# Designing a nanobody against a YpoC-like protein

Our target was a YpoC-like domain-containing protein from Heyndrickxia ginsengihumi.

Target sequence: MEVMIPQSLQHPLFFSSSTIAVNFESKSLSARGYFPYEIQYEHHLSKETPWVKEHEEAYLSQYITYWQQLYHVLYQRFQKREKNVQHELIEGIAIFLSLLFWSNHKRVVLQDLSTEIAALETVPVNIEERLHYILQRPTSFSSFMQLTELIQEQQKHRARKLTIEKIKDQ

Starting nanobody, numbered sequentially along the chain: QVQLVESGGGLVQPGGRLRLSCAASGFTSEVDFNQWYRQSPGTERELVAAITSSGSSTDYGDSVKGRFTISRDNAKTTVYLEMNSLKPEDTATYYCSALQEMNVYWGRGTQVTVSS

Predicted complex (target, then binder):
Amino acid sequence: MEVMIPQSLQHPLFFSSSTIAVNFESKSLSARGYFPYEIQYEHHLSKETPWVKEHEEAYLSQYITYWQQLYHVLYQRFQKREKNVQHELIEGIAIFLSLLFWSNHKRVVLQDLSTEIAALETVPVNIEERLHYILQRPTSFSSFMQLTELIQEQQKHRARKLTIEKIKDQ
Amino acid sequence: QVQLVESGGGLVQPGGRLRLSCAASGFTSEVDFNQWYRQSPGTERELVAAITSSGSSTDYGDSVKGRFTISRDNAKTTVYLEMNSLKPEDTATYYCSALQEMNVYWGRGTQVTVSS
Repeated sequence: MEVMIPQSLQHPLFFSSSTIAVNFESKSLSARGYFPYEIQYEHHLSKETPWVKEHEEAYLSQYITYWQQLYHVLYQRFQKREKNVQHELIEGIAIFLSLLFWSNHKRVVLQDLSTEIAALETVPVNIEERLHYILQRPTSFSSFMQLTELIQEQQKHRARKLTIEKIKDQ
Repeated sequence: QVQLVESGGGLVQPGGRLRLSCAASGFTSEVDFNQWYRQSPGTERELVAAITSSGSSTDYGDSVKGRFTISRDNAKTTVYLEMNSLKPEDTATYYCSALQEMNVYWGRGTQVTVSS
């Protein structure tokens, strides 16, 4: 299926063209267009809204499970000095960006990413510099390590928010 | 009980050399990756070097490439940082970290001071 990538999601790391062939039924996040929920919502192809607070937990849980699979693949490839890591790292970056924005109850926006991140309430420490490092080096072992740390930190923020909300709803 | 203990820090003159060690204990299985970070007062932590458990892949921060070398000795479960051509801007607390099954563990740090 051919879709136009929304201007808000245009980013050279993920897309080399403004129109891509996607398979929304694929297990691969890249084959689904990296941000499949935002793409489908913009094109009126789905009503799913993972960035809505009441919906986000189920979608984020699936993404974290997929990240665990990518982590193990990346670990094995770095252990064997294999250089074919970029695909899985870019998918991991897409997962982190979805985790980052959805846990702040917002759709992913990559246009003017620094500005969008500065407006988010709950982010990892020094997120702009750490994310910039990763985006410039999407094949480096240190980018894999820092990506893993960012995902873990944002997961801790999410867990803390859920605990606070449960206390308030008592 | 997991522990990472750094050693080998100290005072050294510019152009000098140091070797840092990180001894790991209490891990129930092999760690996936090891790293060195550093932090100066008033700054954020900076990645210095990273290595896979096998030693097959390494990476370095831009400010230390060509001067520092990370290595490990699997027989001793120790990770090393060889620091050459030290500069005053290398003055920091150096932290060892280990990554196992997506969990990150940190040591308490060792101080390196590069001064005349």

Every structure and outcome I describe was computed, not measured.

## 1. Position 57

With S to E at position 57, in CDR2, the binder was predicted to hold the target as before. Serine had hydrogen-bonded to the backbone of target F78, while glutamate lay against target F78 and F141, apparently an even trade. The starting design remained our reference.

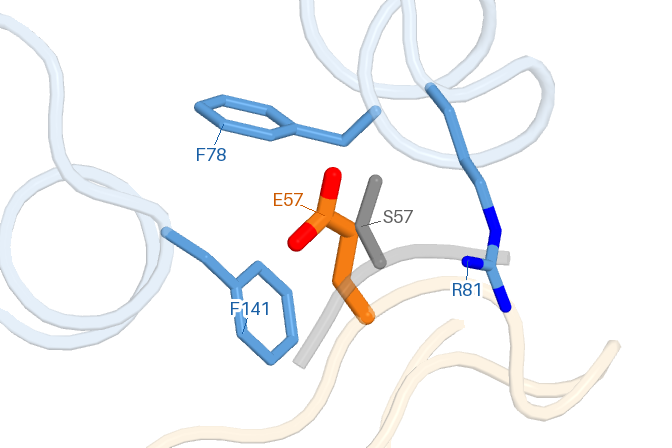
S to E at position 57, with the old side chain gray, the new one orange, and target F78, R81 and F141 blue. In every panel, a dashed line is a polar contact in that particular model; the discussion ignores those that don't recur across predictions.

## 2. Positions 33, 53, 54 and 102

This variant combined F to Y at position 33, S to M at 53, S to Y at 54 and M to N at 102. In a word, the prediction was worse. In the reference, binder F33 sat among target aromatics, both serines hydrogen-bonded to target Q79, and M102 touched target Q68 and Y71. The variant had no reliable pose, so I couldn't single out a culprit.

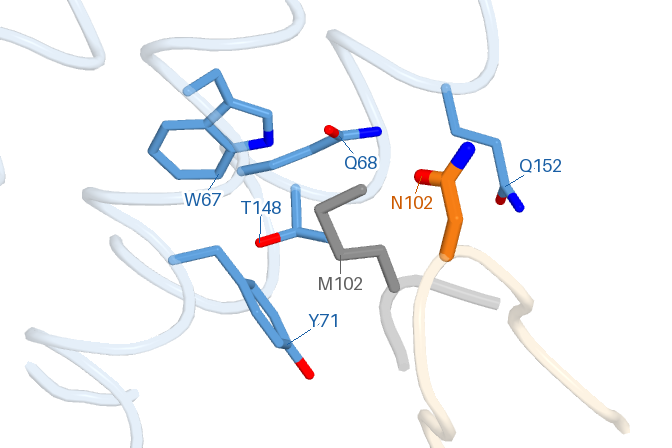
M to N at position 102, laid onto the reference pose, near target W67, Q68 and Y71.

## 3. Positions 56 and 99

Next came S to T at position 56 and L to M at 99. As I read the prediction, this was a gain for binding. Threonine kept serine's contacts with target Q79 and R81 but lost its hydrogen bond to the F78 backbone. In CDR3, the longer, flexible methionine kept leucine's contacts with target M145 and T148 and also reached Y71. That reach may have helped, though neither mutation was tried alone. This became the reference.

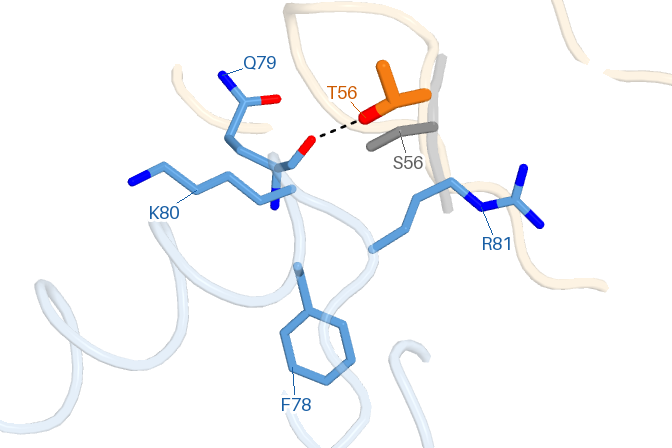
S to T at position 56, beside target F78, Q79 and R81.

## 4. Position 52

With T to N at position 52, one would have expected weaker binding than the reference. Asparagine kept the hydrogen bond to target Q79 and added one to the F78 backbone, but stopped packing against F78. Binder R45 also came near target R130, a like charge. Extra hydrogen bonds evidently guaranteed nothing.

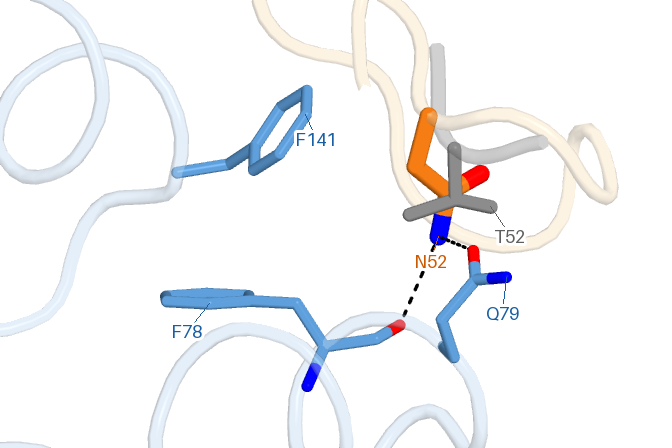
T to N at position 52, with target F78, Q79 and F141.

## 5. Positions 52 and 56

We then paired T to N at position 52 with T to S at 56. Modelled with the target, this seemed a weaker binder. Serine regained its hydrogen bond to the backbone of target F78, while asparagine again lost threonine's packing there. Given the previous variant, I suspected the asparagine.

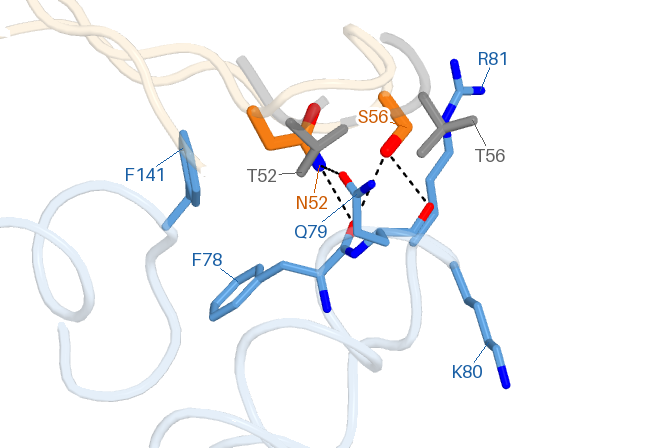
T to N at position 52 and T to S at 56, with target F78, Q79, R81 and F141.

## 6. Positions 33, 35, 52 and 103

With F to W at position 33, Q to D at 35, T to I at 52 and N to D at 103, predicted affinity fell sharply. No dependable pose emerged. Tryptophan might have crowded the space F33 filled among target Y71, Y75, F141, F144 and M145, and aspartate put a charge where binder Q35 had met M145. Neither explanation was isolated.

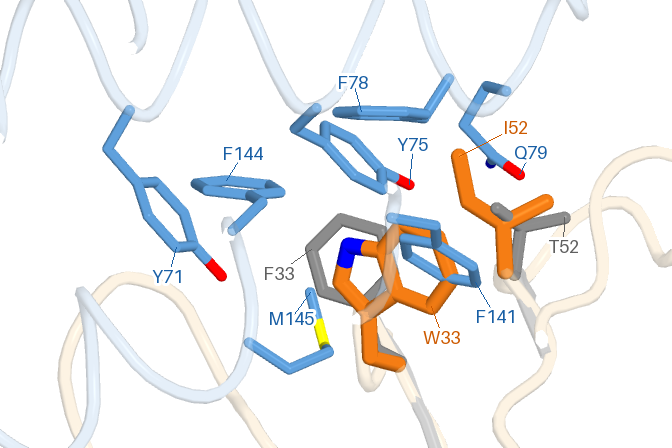
F to W at position 33 and T to I at 52, laid onto the reference pose, near target Y75, Q79, F141 and F144.

## 7. Position 53

Given S to G at position 53, the binder was expected to bind about as before. Serine had hydrogen-bonded to target Y75 and Q79, and glycine made no lasting contact, so those bonds looked dispensable. We kept the serine.

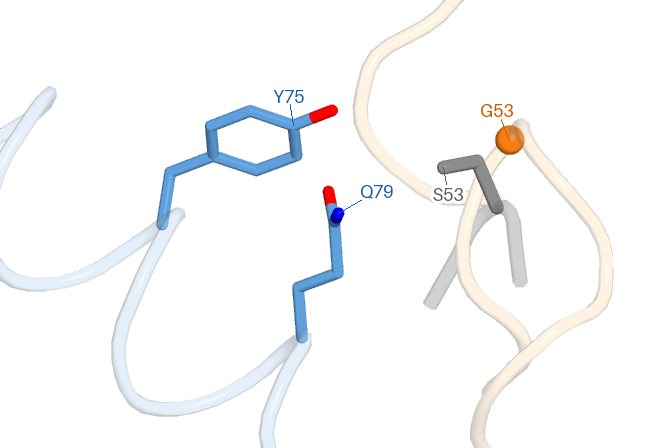
S to G at position 53, near target Y75 and Q79.

## 8. Position 57

For S to Y at position 57, the one-word forecast was better. Serine's hydrogen bond to the backbone of target F78 gave way to a ring resting against F78, Q79 and R81. A broad aromatic face plausibly covered this patch better than serine or glutamate had. The variant became the reference.

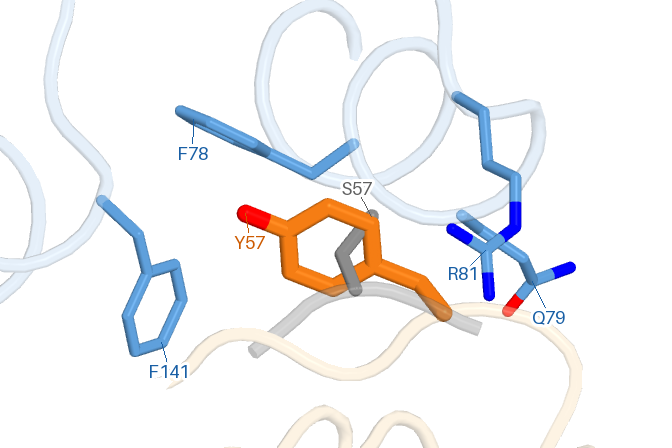
S to Y at position 57, with target F78, Q79, R81 and F141.

## 9. Position 101

To my eye, E to N at position 101 was a predicted non-event. Glutamate's hydrogen bond to target H72 disappeared, and asparagine only grazed target Q68 and Y71, suggesting that this CDR3 side chain contributed little. The reference stood.

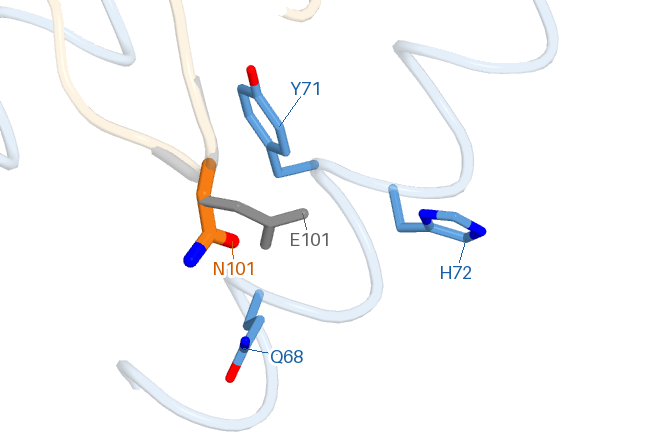
E to N at position 101, near target Q68, Y71 and H72.

## 10. Position 99

M to W at position 99 led us to expect much weaker binding. Methionine had nestled against target Y71, F144, M145 and T148. Tryptophan lay instead against T148, E149 and Q152, and the whole pose shifted. The rigid double ring was probably too large for a space that had accepted leucine and methionine.

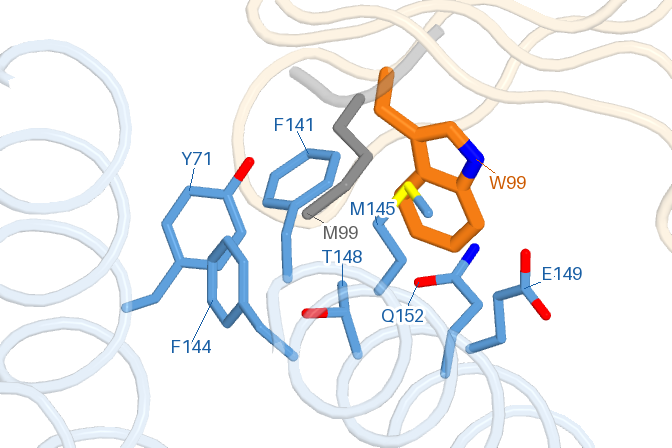
M to W at position 99, with target Y71, F144, M145, T148, E149 and Q152.

## 11. Position 57

The variant with Y to H at position 57 looked a far weaker binder in the model. Tyrosine had covered target F78, Q79 and R81, whereas the smaller, more polar histidine just brushed R81. It seemingly offered neither tyrosine's packing nor serine's backbone hydrogen bond.

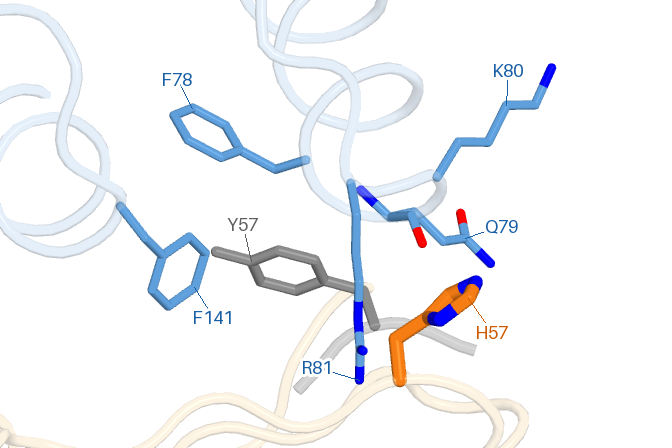
Y to H at position 57, with target F78, Q79, R81 and F141.

## 12. Position 102

With M to A at position 102, computed affinity rose. Methionine had touched target W67, Q68 and Y71, while alanine touched only Y71. Elsewhere, binder F33 regained target Y71 and M145, and binder Y37 its hydrogen bond to target E149. Perhaps the smaller side chain let the nanobody settle more comfortably. This became the reference.

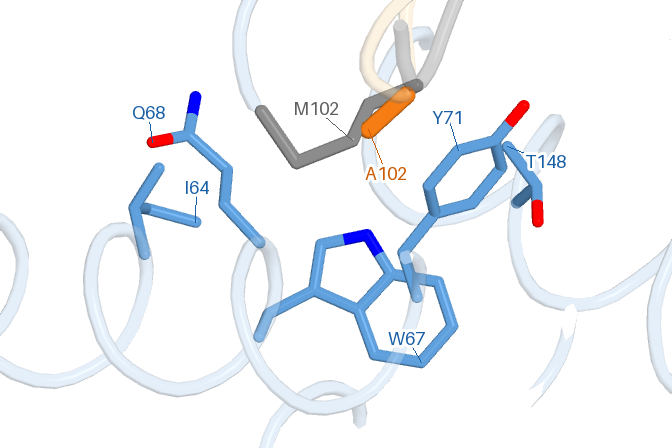
M to A at position 102, near target W67, Q68 and Y71.

## 13. Position 54

Once we made S to R at position 54, the binder was predicted to grip more loosely. Arginine still leaned on target Q79 but lost serine's hydrogen bond to it, and binder Y57 lost touch with target R81. A long, charged side chain seemed ill-suited to this close polar contact.

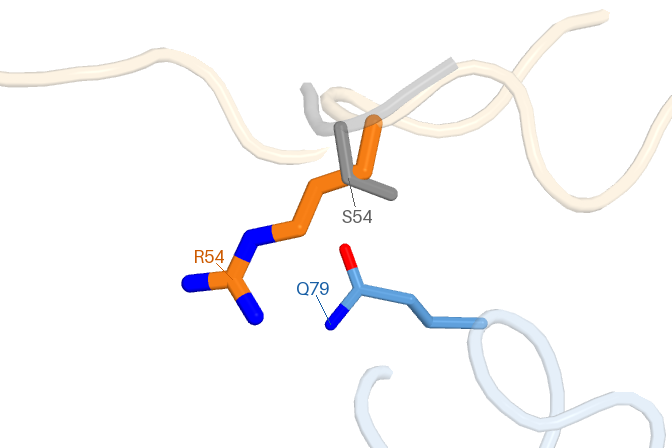
S to R at position 54, beside target Q79.

## 14. Positions 32, 54, 57 and 102

Here we had D to E at position 32, S to G at 54, Y to S at 57 and A to T at 102. I'd sum up the prediction as neutral. Glutamate preserved aspartate's contacts with target Y71 and Y75, and glycine bonded to target Q79 through its backbone. Serine traded tyrosine's packing for the hydrogen bond to target F78's backbone, while threonine added target W67 and Q68. Gains may have masked losses, and the reference stayed.

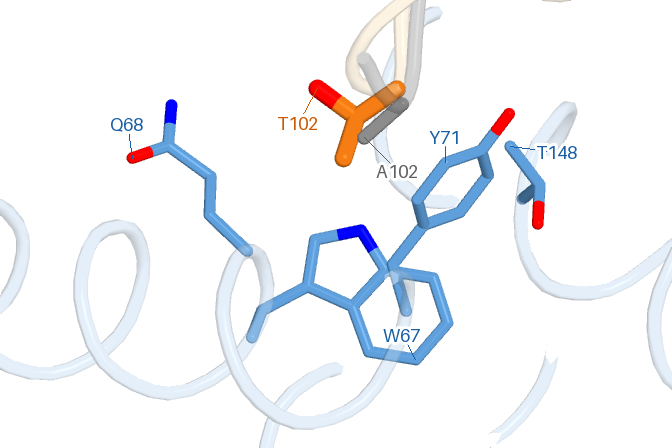
A to T at position 102, with target W67, Q68 and Y71.

## 15. Position 58

As I saw it, T to I at position 58 left predicted binding about where it was. Threonine had hardly reached target R81, and isoleucine made no steady contact, so there seemed little to lose. We kept threonine.

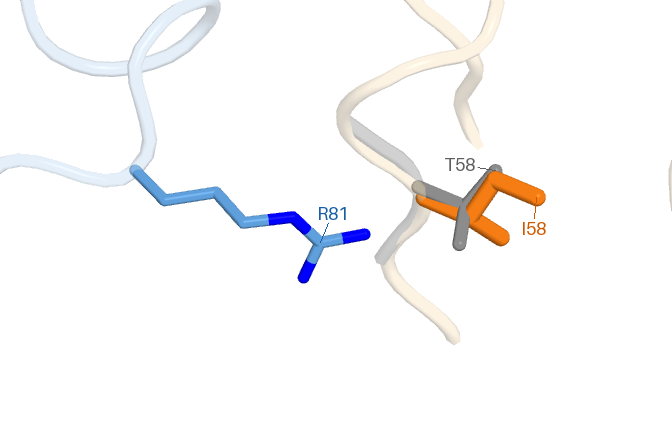
T to I at position 58, near target R81.

## 16. Position 103

With N to T at position 103, one would have expected binding just as tight as the reference's. Both side chains only skimmed target Q152, as befits a position at the rim. The reference was unchanged.

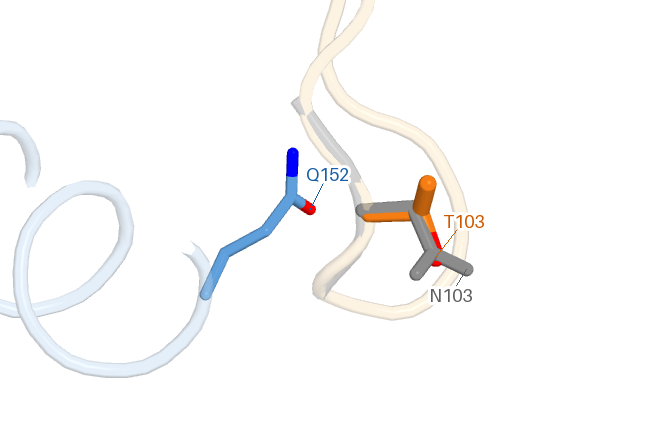
N to T at position 103, near target Q152.

## 17. Positions 52, 58, 101 and 103

This variant carried T to S at position 52, T to I at 58, E to N at 101 and N to R at 103. In the modelled complex it seemed a stronger binder. Serine packed against target Q79 as threonine had, and I58 gained a backbone hydrogen bond to target R81. Binder N101 and R103 barely met the target, while binder F33 shifted toward target F78. The mutations at 58 and 101 had each been neutral alone, and the contacts didn't reveal which change mattered. This became the reference.

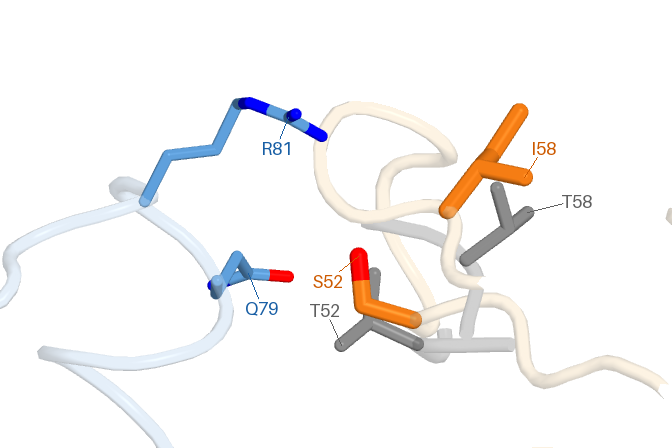
T to S at position 52 and T to I at 58, with target Q79 and R81.

## What the predictions favored

That last variant was the best overall, with a confidently modelled interface and far better predicted binding than the start.

Final sequence: QVQLVESGGGLVQPGGRLRLSCAASGFTSEVDFNQWYRQSPGTERELVAAISSSGTYIDYGDSVKGRFTISRDNAKTTVYLEMNSLKPEDTATYYCSAMQNARVYWGRGTQVTVSS

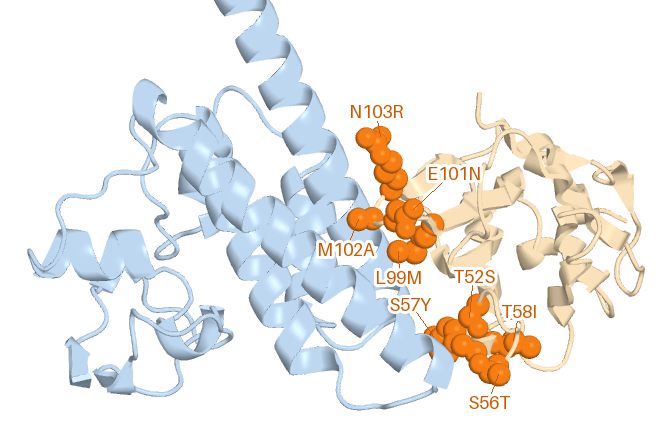
The final complex, with the target pale blue, the binder pale orange and side chains that differ from the start as orange spheres.

So what did this target want? It offered a largely aromatic helical surface of Y71, Y75, F78, F141, F144 and M145. Against it, the predictions favored keeping binder F33, with a flexible hydrophobic methionine at 99, tyrosine at 57 and a small alanine at 102. Binder Q35, Y37, L47, V104 and W106 extended the contact along the target's F141 to Q152 stretch.

Around target Q79, the predictions favored small hydroxyl-bearing side chains at binder positions 52, 54 and 56, and an acidic residue at 32 supplied a hydrogen bond to target Y71. Binder positions 53, 58, 101 and 103 tolerated the single mutations tried.

The predictions argued most strongly against tryptophan at 99 and histidine at 57, and also against asparagine at 52 and arginine at 54. Replacing F33 remained suspect, though it was never tested alone.